This site on a metallophosphoesterase family protein from Brachyspira poses a mixed chemical problem: aromatic and aliphatic side chains lie among acidic and basic ones, mostly on loops. A binder has to cover the greasy parts without stranding the charges beside them.

Target sequence: MIYFTSDTHFFGSMHAKRKLLFNEYADMHKTIFDNWNSVVNDNDDIYIIGDFSNEKGYIKTTELLKNLNGNKYLIKGSNDKFLENKKFDYSLFNFVKDYHVLNFENKKIILFHYPILEWEGYHQNSILIHGHWHQNKKYNTRAFNVASDIHNFTPVSIKQILNNIN

Starting 72-residue minibinder: MEKTFEVIKAELFEDGTIKAELLGSVPDDSLTSVNAKRDSDDVMLSLLPSDEVTPATFERNAELFRAIKEAE

Backbone model:
């Protein structure tokens, strides 16, 4: 199965909305971690649409990635500072890219961290999967926000996205 | 040839007008750094392969952004 998430912000400061939901960091991390591993199996694919970890170092993020299930693909966000460390093992991701085109069941799907007005293949009914906004702001019927906050801190399957857009 | 993208900015001005303009052309490995420079509710970008951009694209982007702002 193919899953999507974004804006988990592991090891980052909790914004006000998260502070209302979680008492402390450990509660937030455990919830996101447990929800991820409850739906994603080791043989599944998971695309992270940016802002995965705010760690300035890389050690905590490395250990986290080794314990999260699935084949991981990273689309870079604005805050993934752990990637700047020369010692970080990029092979923990199948790829790290700014942008990716996914083809699934005759659908062209654009993976990009930010919400955008027009994207590749827009006039041929391509789909955008994005994050960045931590609240569900619908602006286009073919743009789907996978930010963790709006999906109960749980990865979303490609089937859920395609059923929700159709 | 490496895929090149046009970065188009739609901007809402204080007088209520919306205009779209080309910010630049970037390869597909530099797209995140361009978008990281925007941070305003009055700006929204488009990211299109160079062969998908026409003169009509700019008026259409202004119209798309106006529809979003009017729905808010």
């Amino acid at each position: 199965m193919i899953y999507f998430t974004s804006d988990t912000h592991f090891f980052g400061s909790m914004h006000a909305k998260r502070k209302l939901l979680f008492n402390e960091y450990a509660d937030m991390h455990k919830t996101i971690f447990d929800n991820w591993n409850s739906v994603v199996n080791d043989n599944d694919d998971i695309y992270i649409i940016g802002d995965f970890s705010n760690e300035k170092g890389y050690i905590k993020t490395t250990e986290l990635l080794k314990n999260l299930n699935g084949n991981k693909y990273l689309i870079k966000g604005s805050n993934d500072k752990f990637l700047e460390n020369k010692k970080f093992d990029y092979s923990l991701f199948n790829f790290v890219k700014d942008y990716h085109v996914l083809n699934f069941e005759n659908k062209k799907i654009i993976l990009f961290h930010y919400p955008i007005l027009e994207w590749e293949g827009y006039h041929q009914n391509s789909i955008l999967i994005h994050g960045h906004w931590h609240q569900n702001k619908k602006y286009n019927t073919r743009a789907f926000n996978v930010a963790s906050d709006i999906h109960n801190f749980t990865p979303v399957s490609i089937k859920q996205i395609l059923n929700n857009i159709n | 040839m490496e895929k090149t993208f046009e970065v188009i900015k739609a901007e809402l001005f204080e007088d209520g007008t919306i205009k779209a303009e080309l910010l630049g052309s970037v390869p597909d490995d530099s797209l995140t750094s361009v978008n990281a420079k925007r941070d305003s509710d009055d700006v929204m970008l488009s990211l299109l392969p160079s062969d998908e951009v026409t003169p009509a694209t700019f008026e259409r982007n202004a119209e798309l952004f106006r529809a979003i702002k009017e729905a808010e």

All structures, gains, losses and ties here are computational estimates, not measurements. Each trial was compared with the baseline, meaning the best design up to that point. Residues named with numbers up to 72 are the binder's, and all higher ones are the target's.

## Trial 1

The first mutations were p.Thr32Asp, p.Met44Leu and p.Glu52Tyr. Thr32 in helix 1 lay against target Lys76, Gly77 and Asp98. Met44 in strand 3 spanned Pro115, Ile116, Leu117 and Tyr139, and loop residue Glu52 hydrogen-bonded to the Gly121 backbone.

Following these changes, the binder was predicted to bind more weakly. Asp32 paired with Lys76 but sat near acidic Asp98, Leu44 reached only Leu117, and Tyr52 moved to His123. Repulsion and reduced nonpolar coverage may both have contributed.

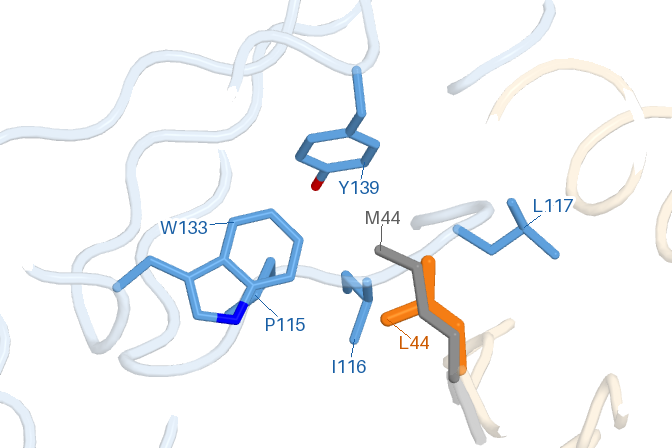
p.Met44Leu near Pro115, Leu117 and Tyr139, with the old side chain gray, the new one orange and target residues blue. Dashes in these pictures mark polar contacts in a single prediction; only those that persist from model to model count as bonds in the text.

## Trial 2

Next came p.Ser46Leu, p.Leu47Trp and p.Ile68Phe. In strand 3, Ser46 and Leu47 hydrogen-bonded to the Glu118 backbone, with Leu47 also against Tyr99 and Phe112. Ile68 in helix 2 touched Tyr139.

The mutations severely compromised predicted affinity. No reliable pose emerged, so crowding by the larger side chains is only a guess.

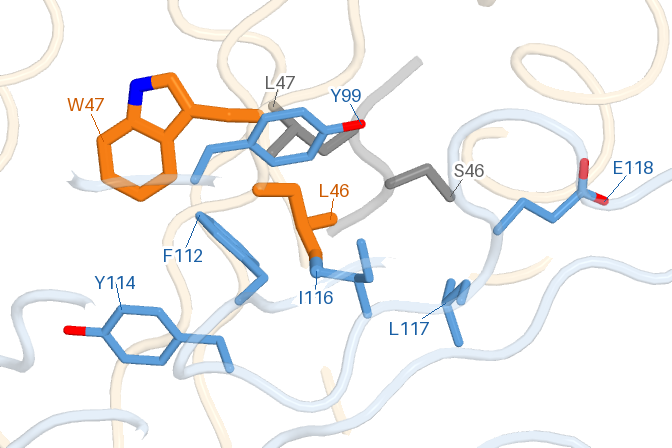
p.Leu47Trp and p.Ser46Leu with target Tyr99, Phe112 and Glu118.

## Trial 3

This trial combined p.Asp29Ser, p.Ala36Val and p.Leu64Trp. In helix 1, Asp29 grazed Asp98 and Ala36 grazed Tyr114, while Leu64 in helix 2 rested on Glu118.

The set likely made a tighter binder, according to the prediction, and became the baseline. Trp64 covered Leu117, Glu118 and Tyr122, Val36 reached Ser78, and Ser29 stayed peripheral. The broad indole ring plausibly helped, as might removing an acid near Asp98.

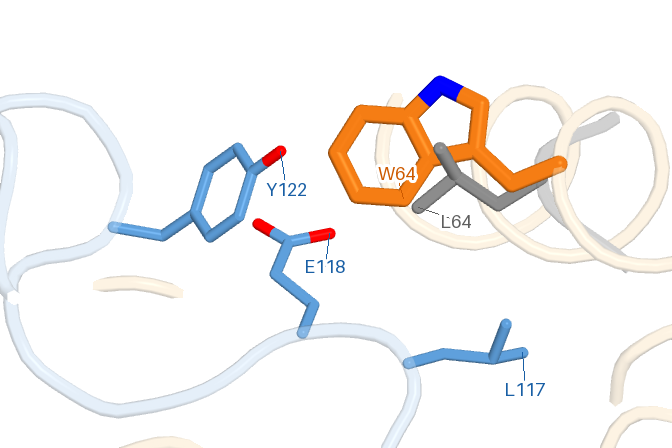
p.Leu64Trp with target Leu117, Glu118 and Tyr122.

## Trial 4

The mutations p.Arg60Glu and p.Glu72Ile altered salt-bridging residues. Arg60 in helix 2 paired with Glu118 and hydrogen-bonded to His123, and terminal Glu72 paired with Lys137.

The changes weakened modelled binding. Glu60 faced the like-charged Glu118 and Ile72 found no lasting partner, suggesting an electrostatic cost.

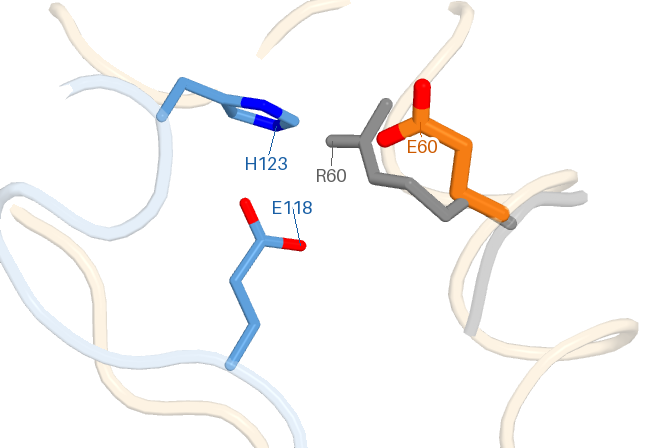
p.Arg60Glu with target Glu118 and His123.

## Trial 5

Here p.Ser29Asp accompanied p.Asn61Leu. Ser29 only brushed Asp98, whereas Asn61 in helix 2 touched Leu117 and hydrogen-bonded to Glu118.

Against the baseline, the computed outcome was strongly negative. Asp29 remained marginal, Leu61 lay against Glu118, and Trp64 lost its contact there. Covering a carboxylate with a side chain that cannot donate a hydrogen bond was probably costly.

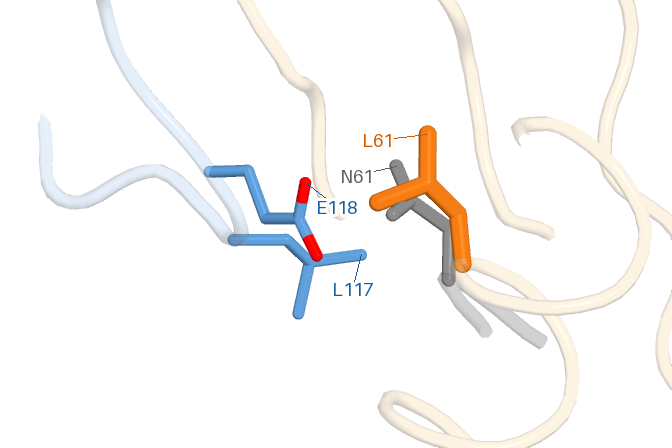
p.Asn61Leu with target Leu117 and Glu118.

## Trial 6

Strand 3 received p.Met44Val and p.Ser46Asp. Met44 had covered the patch from Pro115 to Leu117 plus Tyr139, and Ser46 had bonded to the Glu118 backbone.

Following these mutations, predicted binding was far weaker, with no dependable pose. Valine may be too short for that patch, and aspartate may be unwelcome near Glu118.

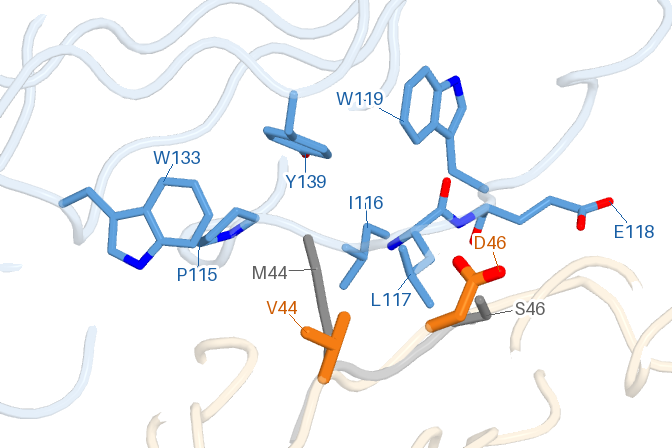
p.Met44Val and p.Ser46Asp laid onto the earlier pose, with target Pro115, Leu117, Glu118 and Tyr139.

## Trial 7

This variant carried p.Thr32Glu, p.Arg60Lys and p.Glu72Asp. Thr32 had hydrogen-bonded to Asp98, Arg60 had engaged Glu118 and His123, and Glu72 had paired with Lys137.

The combination sharply reduced expected affinity. Glu32 bridged to Lys76 but approached Asp98, Lys60 held no stable contact, and Asp72 kept its salt bridge. Positive charge alone apparently could not reproduce arginine's reach and hydrogen bonding.

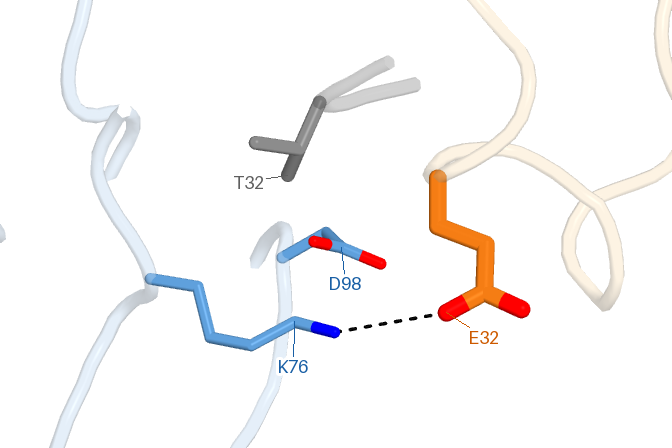
p.Thr32Glu with target Lys76 and Asp98, the old binder laid onto the new pose.

## Trial 8

Helix 2 took p.Asn61Met and p.Ile68Leu, where Asn61 had contacted Leu117 and Glu118, and Ile68 had met Tyr139.

The pair was predicted to make a much looser binder. Met61 lost the Glu118 hydrogen bond and scarcely reached Leu117. Since Leu68 still met Tyr139, position 61 is the likelier cause.

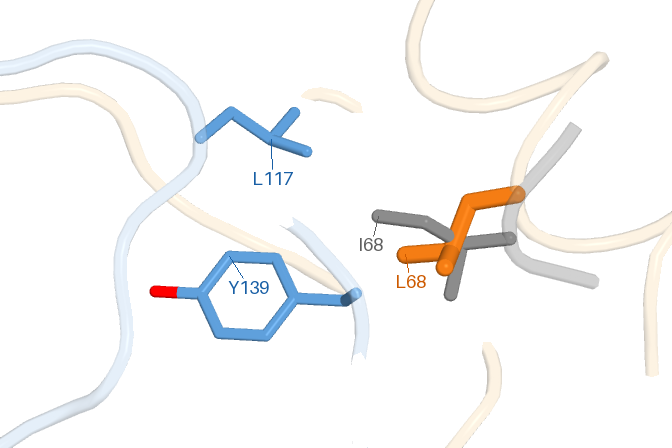
p.Ile68Leu with target Leu117 and Tyr139.

## Trial 9

This time p.Val36Asn joined p.Asn61Leu. Val36 had rested on Ser78, and Asn61 had bonded to Glu118.

Together they greatly weakened computed binding. Asn36 only skimmed Tyr114, Leu61 again lay on Glu118, and Trp64 lost Glu118 and Tyr122. The resemblance to trial 5 suggests that leucine at 61 also unsettles the nearby tryptophan.

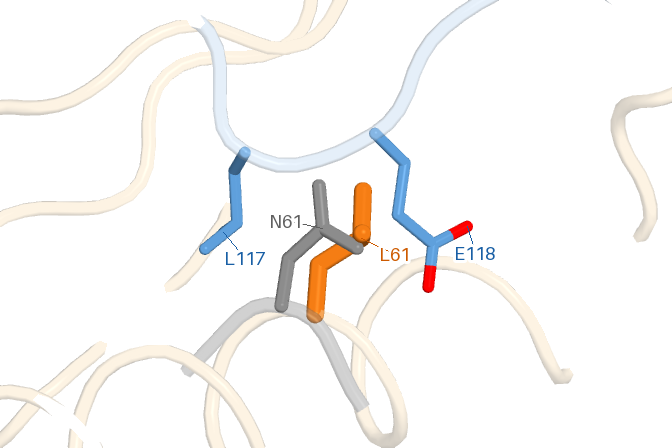
p.Asn61Leu beside target Leu117 and Glu118.

## Trial 10

Helix 1 received p.Asp28Val and p.Val36Ala. Asp28 had hardly reached Asp98 and Tyr99, while Val36 had touched Ser78.

The computed outcome was positive for binding, and both mutations entered the baseline. Val28 settled on Tyr99, Ala36 made only glancing contacts, and the backbones of Leu31 and Thr32 lost their bonds to Asp98. Trading an acid near Asp98 for nonpolar packing probably outweighed those losses.

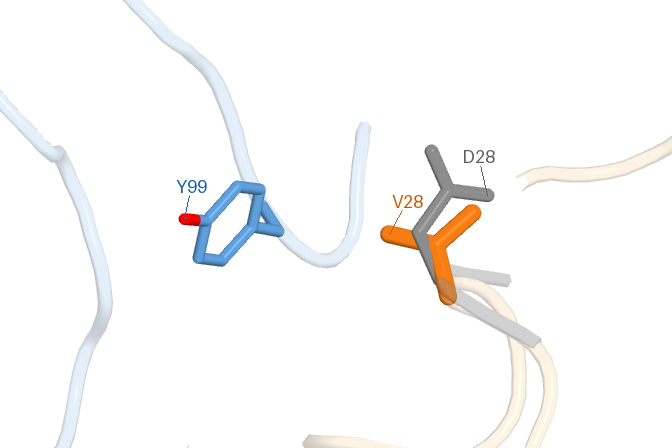
p.Asp28Val with target Tyr99.

## Trial 11

The mutations were p.Thr32Glu, p.Ala36Glu and p.Asn61Ser. Thr32 and Asn61 had hydrogen-bonded to Asp98 and Glu118 respectively, and Ala36 had brushed Ser78 and Tyr114.

Following these changes, the binder was expected to bind far more weakly. Glu32 again sat between Lys76 and Asp98, Glu36 had no settled partner, and Ser61 merely grazed Leu117. Added negative charge and lost hydrogen bonds could both be responsible.

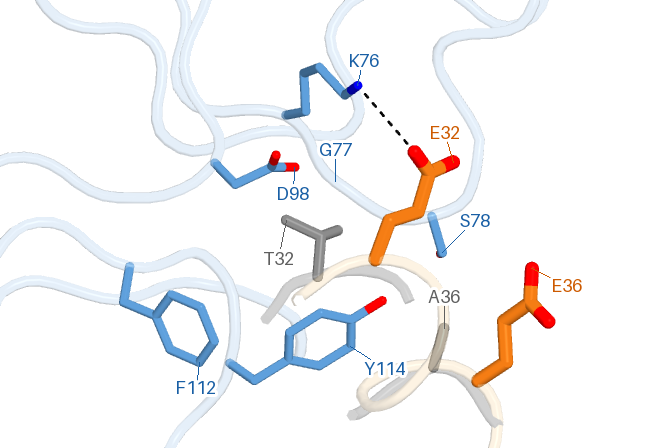
p.Thr32Glu and p.Ala36Glu with target Lys76, Ser78, Asp98 and Tyr114.

## Trial 12

This trial grouped p.Phe5Leu, p.Thr32Arg and p.Phe65Leu. Phe5 in strand 1 had touched Tyr99, Thr32 had met Gly77 and Asp98, and Phe65 in helix 2 had covered Leu117.

The mutations compromised predicted affinity. Leu5 retained Tyr99, but Leu65 hardly reached Leu117. Arg32 bonded to the Gly77 and Asn79 backbones while approaching positive Lys76. With Lys76 and Asp98 both nearby, either charge at position 32 seems to meet repulsion.

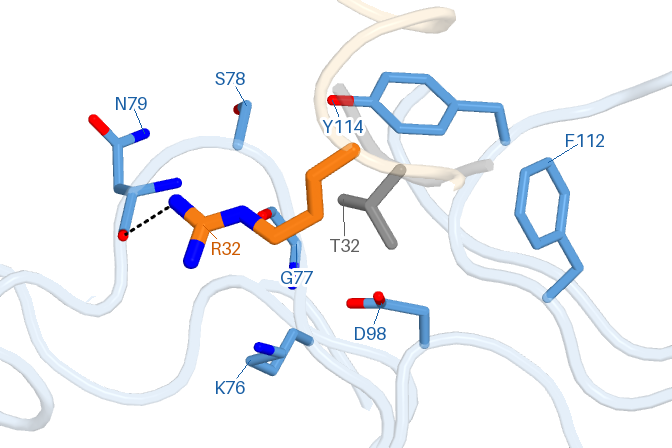
p.Thr32Arg with target Lys76, Gly77, Asn79 and Asp98.

## Trial 13

Here p.Ala10Glu came with p.Met44Glu. Ala10 in strand 1 had lightly touched Leu117, part of the nonpolar patch under Met44.

The pair likely made a far looser binder in the modelling, and no trustworthy pose was found. Carboxylates presumably pay heavily for shedding water against such a surface.

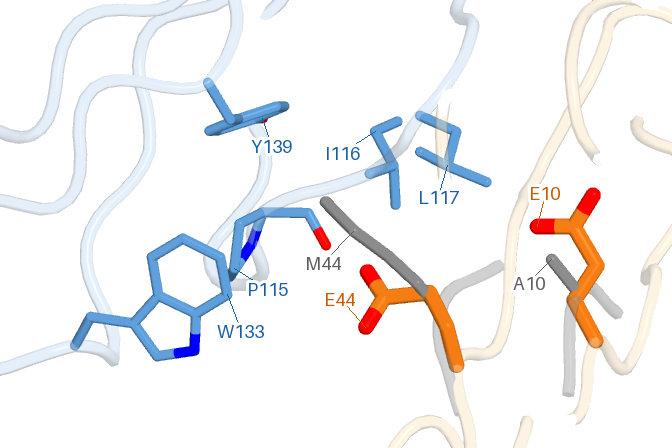
p.Met44Glu and p.Ala10Glu laid onto the earlier pose, with target Pro115, Leu117 and Tyr139.

## Trial 14

The next set was p.Ser29Arg, p.Asp39Gln and p.Asn61Trp. Ser29 had skimmed Asp98, loop residue Asp39 had hydrogen-bonded to His132, and Asn61 had contacted Leu117 and Glu118.

These greatly weakened predicted binding. Arg29 stayed peripheral, Gln39 shifted to Tyr114 and Pro115, and Trp61 kept both Leu117 and a Glu118 hydrogen bond, although Phe65 lost Leu117. The contacts do not fully explain the drop, but size may matter at 61 alongside hydrogen bonding.

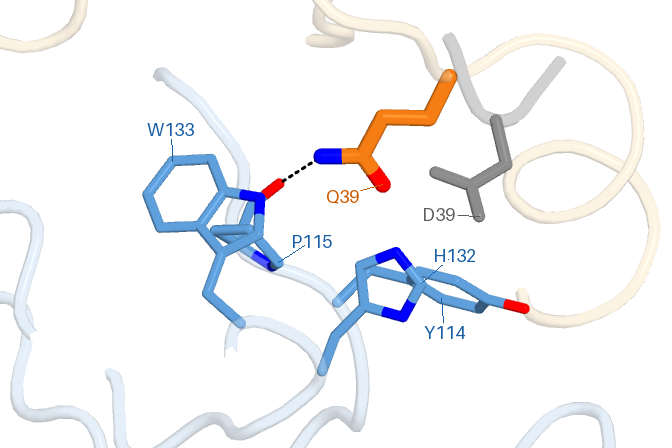
p.Asp39Gln with target Tyr114, Pro115 and His132.

## Trial 15

This variant combined p.Phe5Leu, p.Thr32Gln and p.Asn35Gln. Phe5 had met Tyr99, Thr32 had met Gly77 and Asp98, and Asn35 in helix 1 had lain against Phe112 and Tyr114.

The computed outcome was roughly flat, and the baseline was retained. Leu5 and Gln35 kept the same partners, while Gln32 hydrogen-bonded to Gly77 and Tyr114 and, through its backbone, to Asp98. A neutral polar residue thus seems acceptable at 32, though offsetting effects are possible.

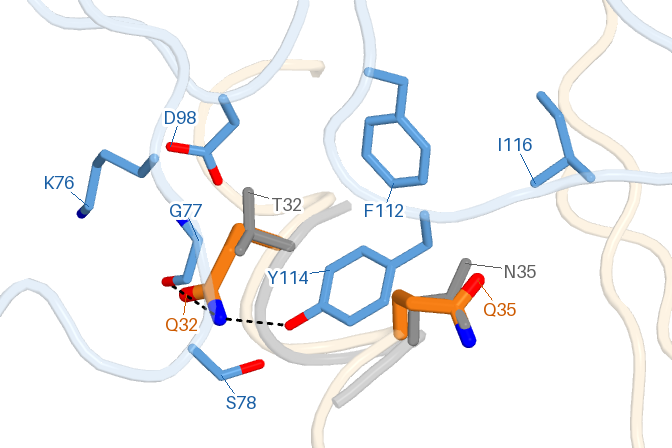
p.Thr32Gln and p.Asn35Gln with target Gly77, Asp98, Phe112 and Tyr114.

## Trial 16

The mutations were p.Leu31Phe, p.Glu52Ala and p.Ile68Asn. Leu31 in helix 1 had rested on Tyr99 and Phe112, Glu52 on Glu120 and Gly121, and Ile68 on Tyr139.

They severely compromised modelled affinity. Phe31 exchanged Tyr99 for Tyr114, Ala52 lost steady contact, and Asn68 only brushed Tyr139. Thr32 also lost its Asp98 hydrogen bond, so the cost was probably spread across the interface.

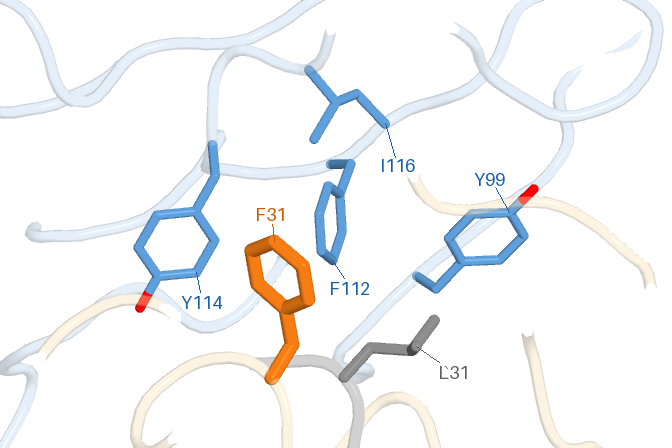
p.Leu31Phe with target Tyr99, Phe112 and Tyr114.

## The resulting design

The best design overall came from trial 10. It carried p.Asp28Val, p.Asp29Ser and p.Leu64Trp, with position 36 back at alanine, and was predicted to bind far better than the start, with a confidently modelled interface.

Final sequence: MEKTFEVIKAELFEDGTIKAELLGSVPVSSLTSVNAKRDSDDVMLSLLPSDEVTPATFERNAEWFRAIKEAE

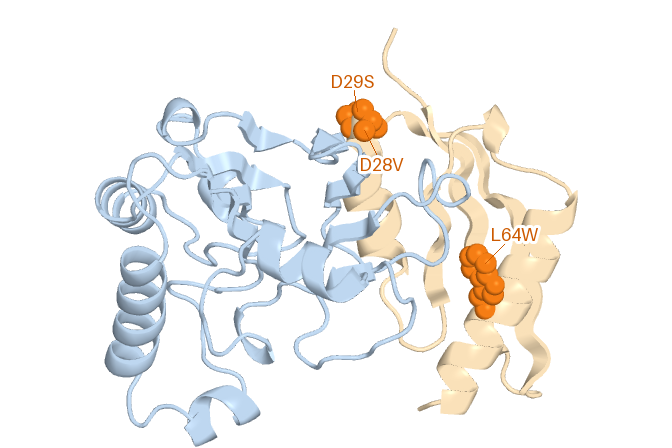
The whole final complex, with the target pale blue, the binder pale orange and side chains that differ from the start as orange spheres.

The predictions favor a binder whose strand 3 pairs with the backbone of target Leu117 and Glu118, with long, nonpolar Met44, small, polar Ser46 and aliphatic Leu47. Around it they favor hydrophobic cover: Val28 and Leu31 on Tyr99, Trp64 and Phe65 on Leu117, and Ile68 on Tyr139. The preferred polar contacts are compact Asn61 and Arg60 at Glu118, neutral threonine or glutamine at 32, and an acid at 72 facing Lys137.

Because mutations always came in groups, these individual preferences remain inferences. The predictions argue against either charge at 32, shorter or acidic residues at 44, extra bulk at 46 and 47, and replacing Arg60 or Asn61.